Side-chain swaps in a minibinder against a Rotaria FAS1 domain-containing protein

Target, a FAS1 domain-containing protein from Rotaria: MSLEAIGVTEETETDGPFTLFAPNDAAFKKVPQDIFDRLSDPKNREELALAIGYHAVAGKALTAAQIQAMSLPARLETITGEFVTVTRQNNQIKVNDATIIASDIVGSNGIIHVIDKVLMPPSKSD

Starting binder: SRLKAAFSAFMAGYGGDFFNEENEEVEKEAVRRMLSLIRFLTRKKRRKLYRFFRWLYRMYKKLKNQ

Folding the sequences together gives this model.
């Protein structure tokens, strides 16, 4: 496989931008034990990867103001191709059933919003 | 910093056991191989996930030493 085929000439491009909905420690403690155990098992690393990716939107570094300016309720496609639903409730932004509790934390080519619950990807059954 | 606190919580919750290698090239190849096993992903989505995990890894490494 040539270097062009694997994108080596593109290694100087930055990754992102990304918007990350990041649960805090308290949010992770709410995760049911059976789900925690499954995602901690090395056999399920692919499922863990999809769970992690479900917390991110690629191609956009959305500020809280930009999210609030959207026509809500709205759907945002995450990196996995699955969607989260963004709503406004009690003057707070909700992503699925999680609430943004700290916003606009700027990272390297991205924005992080802290949420109070872990986002659960739609079930994938085989 | 706010960034370090938020990102560290996320990595400890989900990503702490996900990244296993100090060498970036070894970790990038491991991620690429793992993503290839997810059969329903298109090539475009696989590339997006790869770039996202590379972004996470680089931020993880950068902030780990602060």
């Amino acid at each position: 496989m040539s270097l062009e085929a694997i994108g080596v000439t593109e290694e100087t491009e930055t990754d992102g931008p990304f918007t990350l909905f990041a649960p805090n420690d308290a949010a992770f403690k709410k995760v049911p034990q059976d789900i925690f155990d499954r995602l901690s098992d090395p056999k399920n690393r692919e499922e863990l990867a999809l769970a992690i990716g479900y917390h991110a939107v690629a191609g956009k570094a959305l500020t809280a103001a930009q999210i609030q300016a959207m026509s809500l309720p709205a759907r945002l496609e995450t990196i996995t191709g699955e969607f989260v639903t963004v709503t406004r409730q009690n003057n707070q932004i909700k992503v699925n059933d999680a609430t943004i509790i700290a916003s606009d934390i700027v990272g390297s080519n991205g924005i992080i919003h802290v949420i109070d619950k872990v986002l659960m990807p739609p079930s994938k059954s085989d | 910093s706010r960034l370090k606190a938020a990102f560290s919580a996320f990595m400890a919750g989900y990503g702490g056991d996900f990244f296993n290698e100090e060498n970036e090239e070894v970790e990038k190849e491991a991620v690429r191989r793992m993503l290839s096993l997810i059969r329903f992903l298109t090539r475009k989505k696989r590339r997006k996930l790869y770039r996202f995990f590379r972004w996470l890894y680089r931020m993880y490494k950068k902030l780990k030493n602060q």

Nothing here has been measured: all structures and effects on binding are computed predictions.

1. In binder helix 1, Leu3 touches target Ile105 and Gly107, while Phe10 rests on target Leu20, Ala22, Pro23, Ile52 and His55. How does p.Leu3Phe/p.Phe10Met affect complex formation? Result: It is predicted to be strongly disfavoured, so the start remains the parent sequence. Phe3 reaches target Ile105 and Ile112, but Met10 keeps only Ala22. Emptying that patch is the likely cost, though neither swap is tested alone.

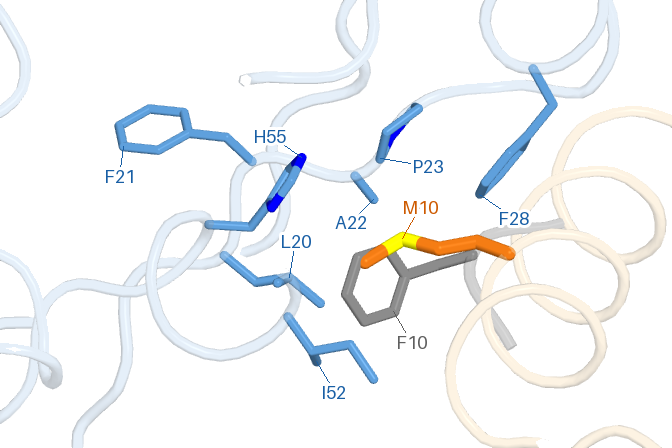
The p.Phe10Met swap, old side chain gray and new one orange, with target residues including Leu20, Ala22 and His55 in blue. These views use one predicted model apiece and draw its polar contacts as dashes; the text goes by what most predictions agree on, which may be fewer bonds.

2. Binder Gly13 in helix 1 grazes target Phe28, and Trp55 in helix 3 lies against target Asp15 and Phe18 and hydrogen-bonds to the Ser108 backbone. Is p.Gly13Leu/p.Trp55Val better, worse or equivalent? Result: A far worse binder is predicted, and both swaps are dropped. The mutant cannot be placed reliably, so crowding by leucine and loss of the tryptophan ring are only possible explanations.

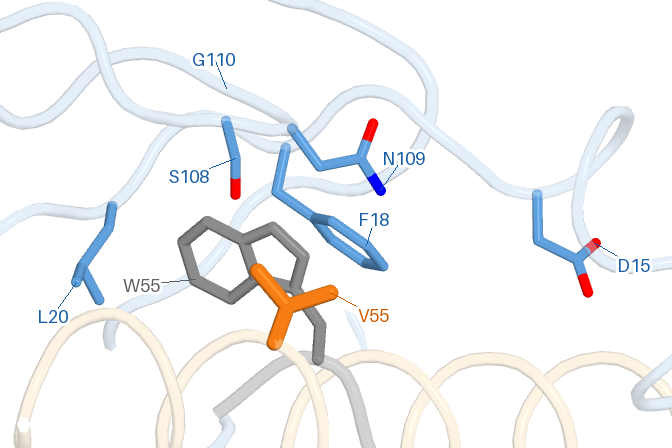
The p.Trp55Val swap with target Asp15, Phe18 and Ser108.

3. Tyr14 in binder helix 1 nestles among target Phe28, Leu48, Ala51, Ile52, His55 and Val118. If we make p.Tyr14Gln, do we lose affinity? Result: Yes, predicted affinity falls sharply, and the parent sequence stays. No dependable binding arrangement emerges. Flexible, polar glutamine is probably a poor substitute for a ring in this largely hydrophobic pocket.

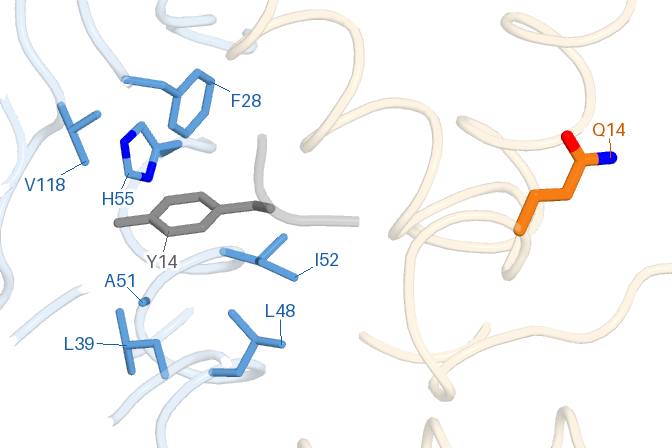
The p.Tyr14Gln mutant laid onto the earlier pose, with target Phe28, Ile52 and His55.

4. Ile38 in binder helix 2 contacts target Glu46 and Leu50. Does p.Ile38Phe leave binding better or worse than in the parent sequence? Result: Worse, by prediction, and it is set aside. Phe38 finds no stable partner, and binder Glu27 loses its salt bridge to target Arg45. The ring may be too bulky for the space isoleucine occupies.

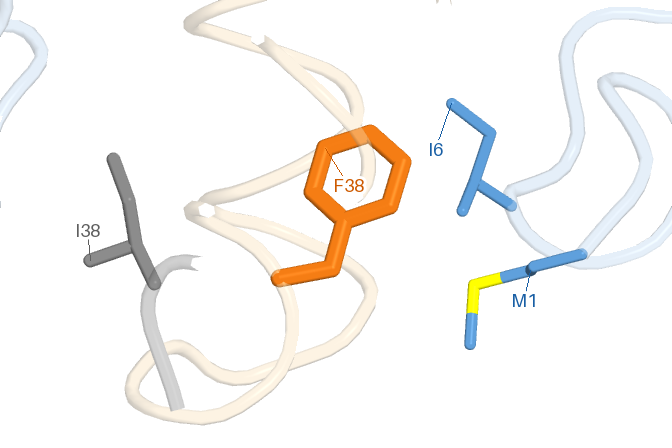
The p.Ile38Phe swap, with the old binder laid onto the new pose, near target Met1 and Ile6.

5. Thr42 in binder helix 2 has no lasting contact with the target. Is the p.Thr42Lys mutant going to bind worse? Result: No, it is predicted to bind far better and becomes the parent sequence. Lys42 only brushes target Gly7, Val8 and Glu10, but the binder shifts: its Phe40 gains target Arg45 and Glu46, its Leu41 gains Ala49, and its Phe18 leaves Arg45 and Leu48. A longer polar side chain may favour this new seating, though its own light contacts hardly explain so large a gain.

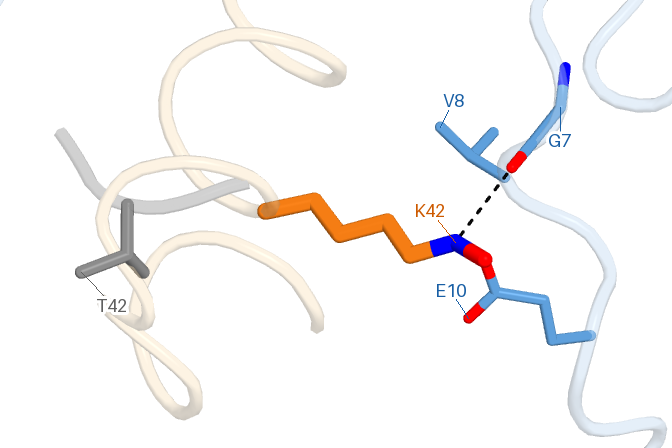
The p.Thr42Lys swap, with the old binder laid onto the new pose, beside target Gly7, Val8 and Glu10.

6. Arg2 in binder helix 1 leans on target Ile105. Suppose p.Arg2Ile were present: would the binder be poorer? Result: Yes, a poorer one is predicted, and the swap is dropped. Ile2 holds no steady contact and the binder moves, pulling its Phe10 off target Leu20 and Ala22. Arginine's reach may help anchor this end of the helix.

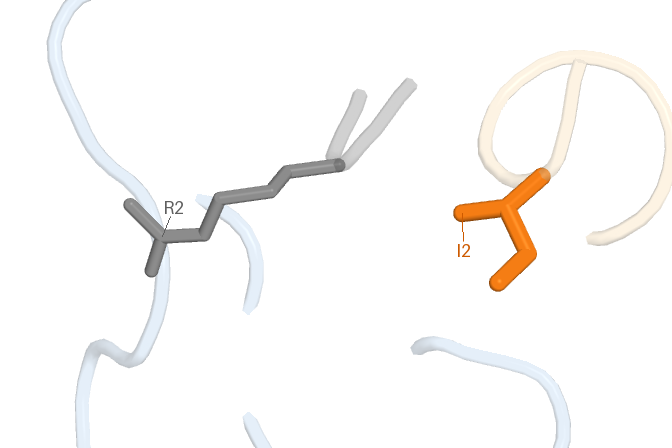
The p.Arg2Ile swap, with the old binder laid onto the new pose.

7. Binder loop residue Arg46 forms a salt bridge with target Glu46. What does p.Arg46Met do to complex formation? Result: It is predicted to be essentially unaffected, and the parent sequence stays. Met46 still lies against Glu46, suggesting that the charge pair adds little or that packing compensates.

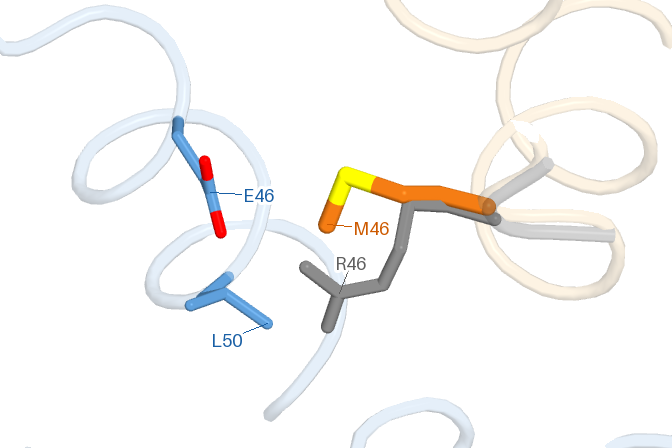
The p.Arg46Met swap with target Glu46 and Leu50.

8. Binder Tyr14 now touches target Phe28, Leu48 and Ile52 and hydrogen-bonds to His55, while Lys61 in helix 3 skims target Met1. How does p.Tyr14Phe/p.Lys61Leu rate: better, worse or equivalent? Result: A better binder is predicted, and both swaps join the parent sequence. Phe14 sits against target Phe28, Ile52 and His55 without the hydrogen bond, and Leu61 just reaches target Leu3. The pocket seems to need the ring more than the hydroxyl, but the gain cannot be assigned to either swap.

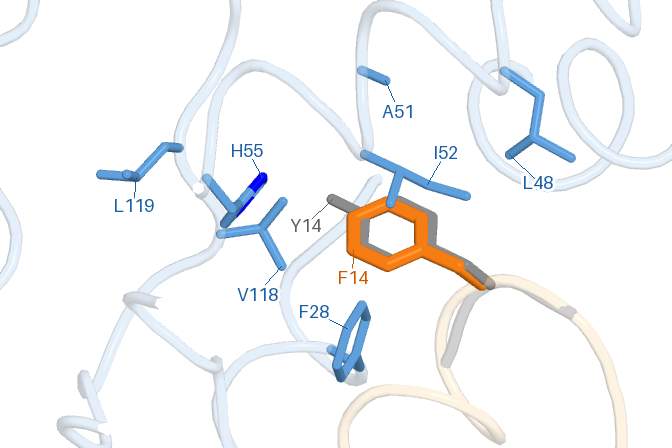
The p.Tyr14Phe swap among target Phe28, Leu48, Ile52 and His55.

9. Binder Lys42 now hydrogen-bonds to the backbone of target Gly7. Do we lose affinity with p.Lys42Gln? Result: No, predicted affinity holds about level, and lysine stays. Gln42 bonds to the backbone of target Ala5 and touches Ile6. Reaching the backbone with a polar group therefore appears more important here than positive charge.

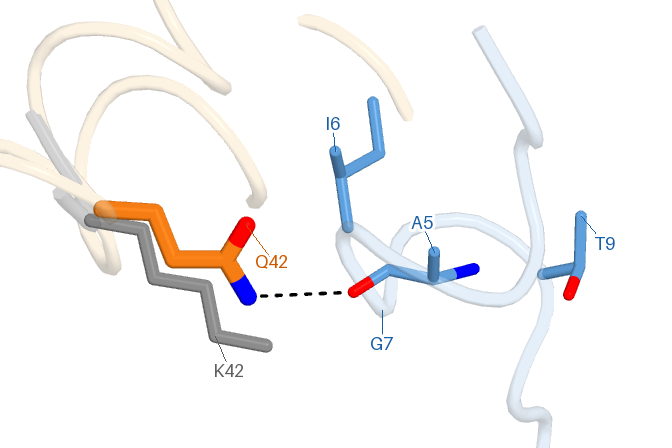
The p.Lys42Gln swap beside target Ala5, Ile6 and Gly7.

10. Tyr50 in binder helix 3 lightly touches target Val8. Is binding better or worse with p.Tyr50Phe? Result: Neither; modelled binding is about equal, and the swap is not kept. Phe50 grazes target Ile6, so the hydroxyl seems to contribute little in this parent sequence.

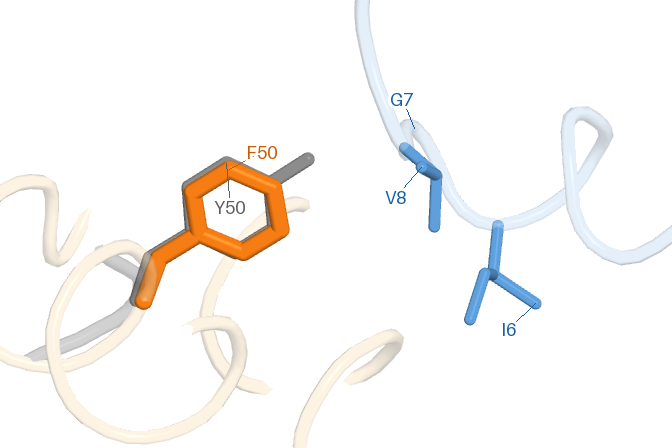
The p.Tyr50Phe swap near target Ile6, Gly7 and Val8.

11. Arg33 in binder helix 2 makes glancing contact with target Ser40. Will the p.Arg33Asn mutant bind worse? Result: No, it is expected to bind about equally, and the parent sequence stands. The shorter Asn33 has no stable partner, but there is probably little to lose at this edge.

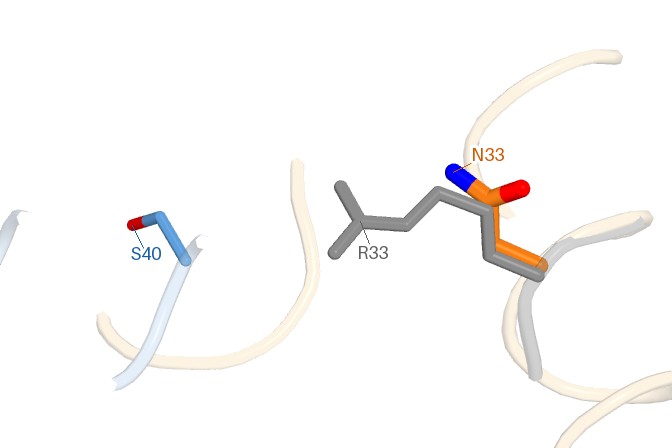
The p.Arg33Asn swap near target Ser40.

12. Gly16, in the binder loop after helix 1, makes no persistent target contact. Would p.Gly16Phe make a poorer binder? Result: No, a better one is predicted, and it becomes the parent sequence. Phe16 settles on target Leu48. Binder Phe14 also gains target Ala51 and binder Tyr50 hydrogen-bonds to target Glu10, although binder Phe7 leaves target Ile112. The added ring plausibly extends the hydrophobic cluster around Phe14.

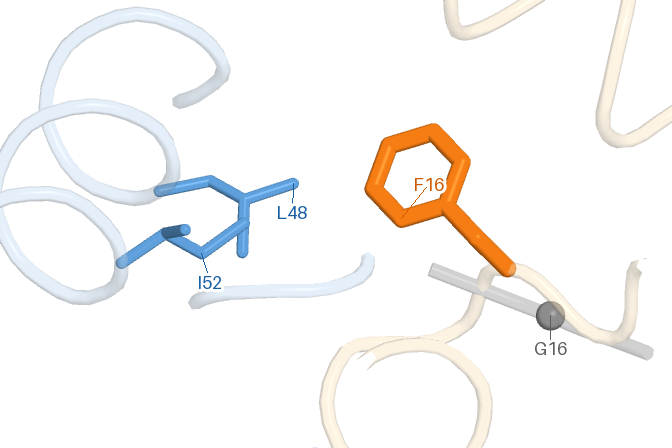
The p.Gly16Phe swap with target Leu48 and Ile52.

13. Binder Arg33 now brushes target Leu48. What effect does p.Arg33Ile have on complex formation? Result: Essentially none is predicted, and arginine stays. Ile33 does not engage the target steadily. With both polar and hydrophobic replacements tolerated, this position looks peripheral.

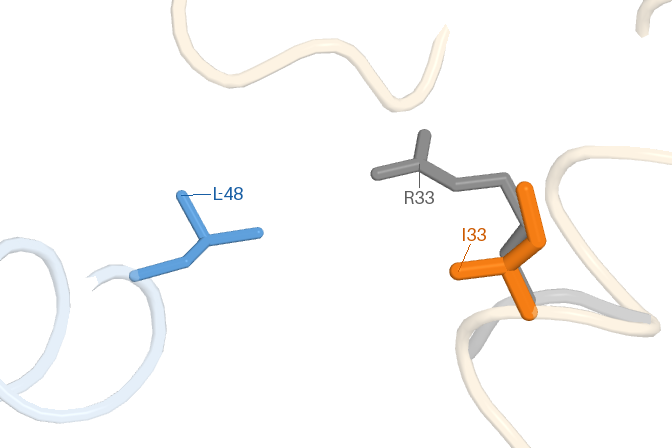
The p.Arg33Ile swap near target Leu48.

14. Binder Phe10 covers target Leu20, Ala22, Pro23, Ile52 and His55. Arg54 in helix 3 touches target Leu3, bonds to the Val8 backbone and forms a salt bridge with Asp15. Is p.Phe10Ile/p.Arg54Phe a better, worse or equivalent binder? Result: Equivalent, by prediction, and neither swap is kept. Ile10 retains the patch except Ile52, while Phe54 keeps only target Leu3. Branched isoleucine seems to cover this surface more fully than methionine, though the paired swaps could mask each other's effects.

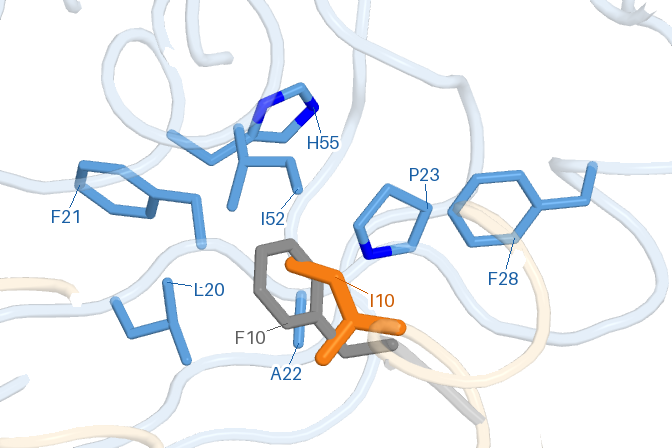
The p.Phe10Ile swap among target Leu20, Ala22, Pro23 and His55.

15. Binder Arg46 pairs with target Glu46, and Phe52 in helix 3 sits among target Phe18, Leu20, Ile52, Gly53, Ala56 and Ile79. If we make p.Arg46Lys/p.Phe52Tyr, does affinity fall? Result: No, computed affinity is about the same, and the parent sequence is unchanged. Lys46 keeps the salt bridge, while Tyr52 loses Leu20 but hydrogen-bonds to the backbone of target Ile52. Conserving the charge and the ring probably explains the tolerance.

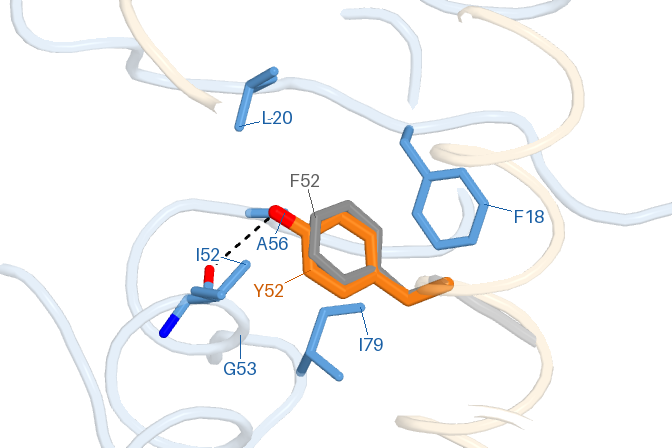
The p.Phe52Tyr swap among target Phe18, Ile52, Ala56 and Ile79.

16. In binder helix 3, Lys48 skims target Glu77 and Ile79, and Leu49 rests on target Leu50 and Ile79. Does p.Lys48Met/p.Leu49Tyr leave binding better or worse? Result: Neither; predicted binding is similar, and the swaps are not carried forward. Met48 meets target Ala58 and Ile79, and Tyr49 adds target Ala49 and Thr80. Losses elsewhere, including binder Leu41's contact with Ala49, may offset the extra packing.

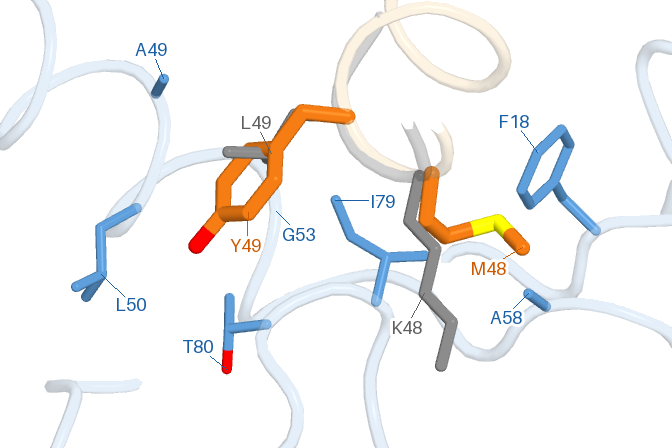
The p.Lys48Met/p.Leu49Tyr swaps with target Ala49, Leu50, Ala58, Ile79 and Thr80.

17. Leu37 in binder helix 2 lies against target Arg45. Suppose p.Leu37Pro were present: would binding suffer? Result: Yes, a far poorer binder is predicted, and the swap is dropped. Pro37 has no steady target contact, and binder Leu49 loses target Leu50. Proline lacks the backbone hydrogen that helical hydrogen bonds need, so it probably distorts the helix.

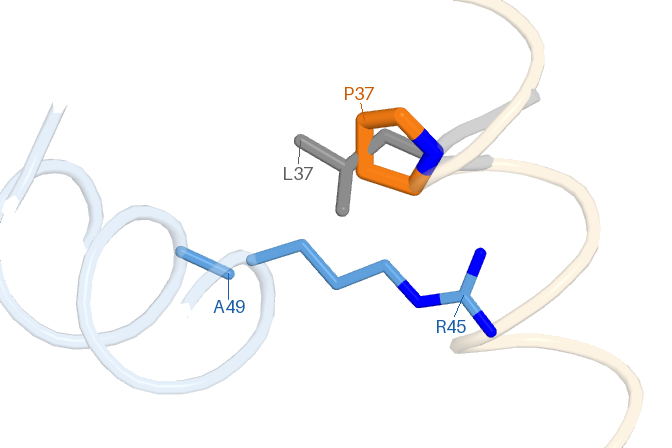
The p.Leu37Pro swap near target Arg45 and Ala49.

The best design overall is mutant 12, carrying p.Tyr14Phe/p.Gly16Phe/p.Thr42Lys/p.Lys61Leu. It has a confidently modelled interface and is predicted to bind far better than the start.

Final binder: SRLKAAFSAFMAGFGFDFFNEENEEVEKEAVRRMLSLIRFLKRKKRRKLYRFFRWLYRMYLKLKNQ

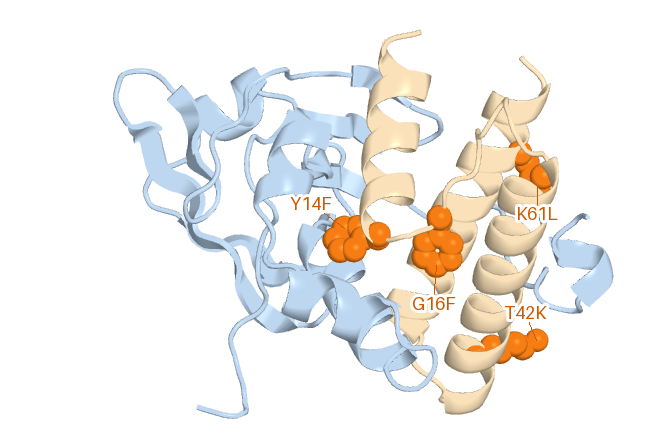
The final complex, target pale blue and binder pale orange, with side chains that differ from the start as orange spheres.

What does this target want from a binder? The predictions favour hydrophobic side chains around target Ile52, His55 and Leu48: a ring at binder position 14, phenylalanine at 16, and phenylalanine or perhaps isoleucine at 10. In helix 3, a ring at 52 and Trp55 cover the surface around target Phe18. At binder position 42 they favour a long polar side chain, lysine or glutamine, that reaches the target backbone near Ala5 to Gly7.

Binder positions 33, 46, 48, 49 and 50 accept the replacements tried, without predicted gain. The predictions argue against isoleucine at 2, glutamine at 14, proline at 37 and phenylalanine at 38, and against the pairs p.Leu3Phe/p.Phe10Met and p.Gly13Leu/p.Trp55Val.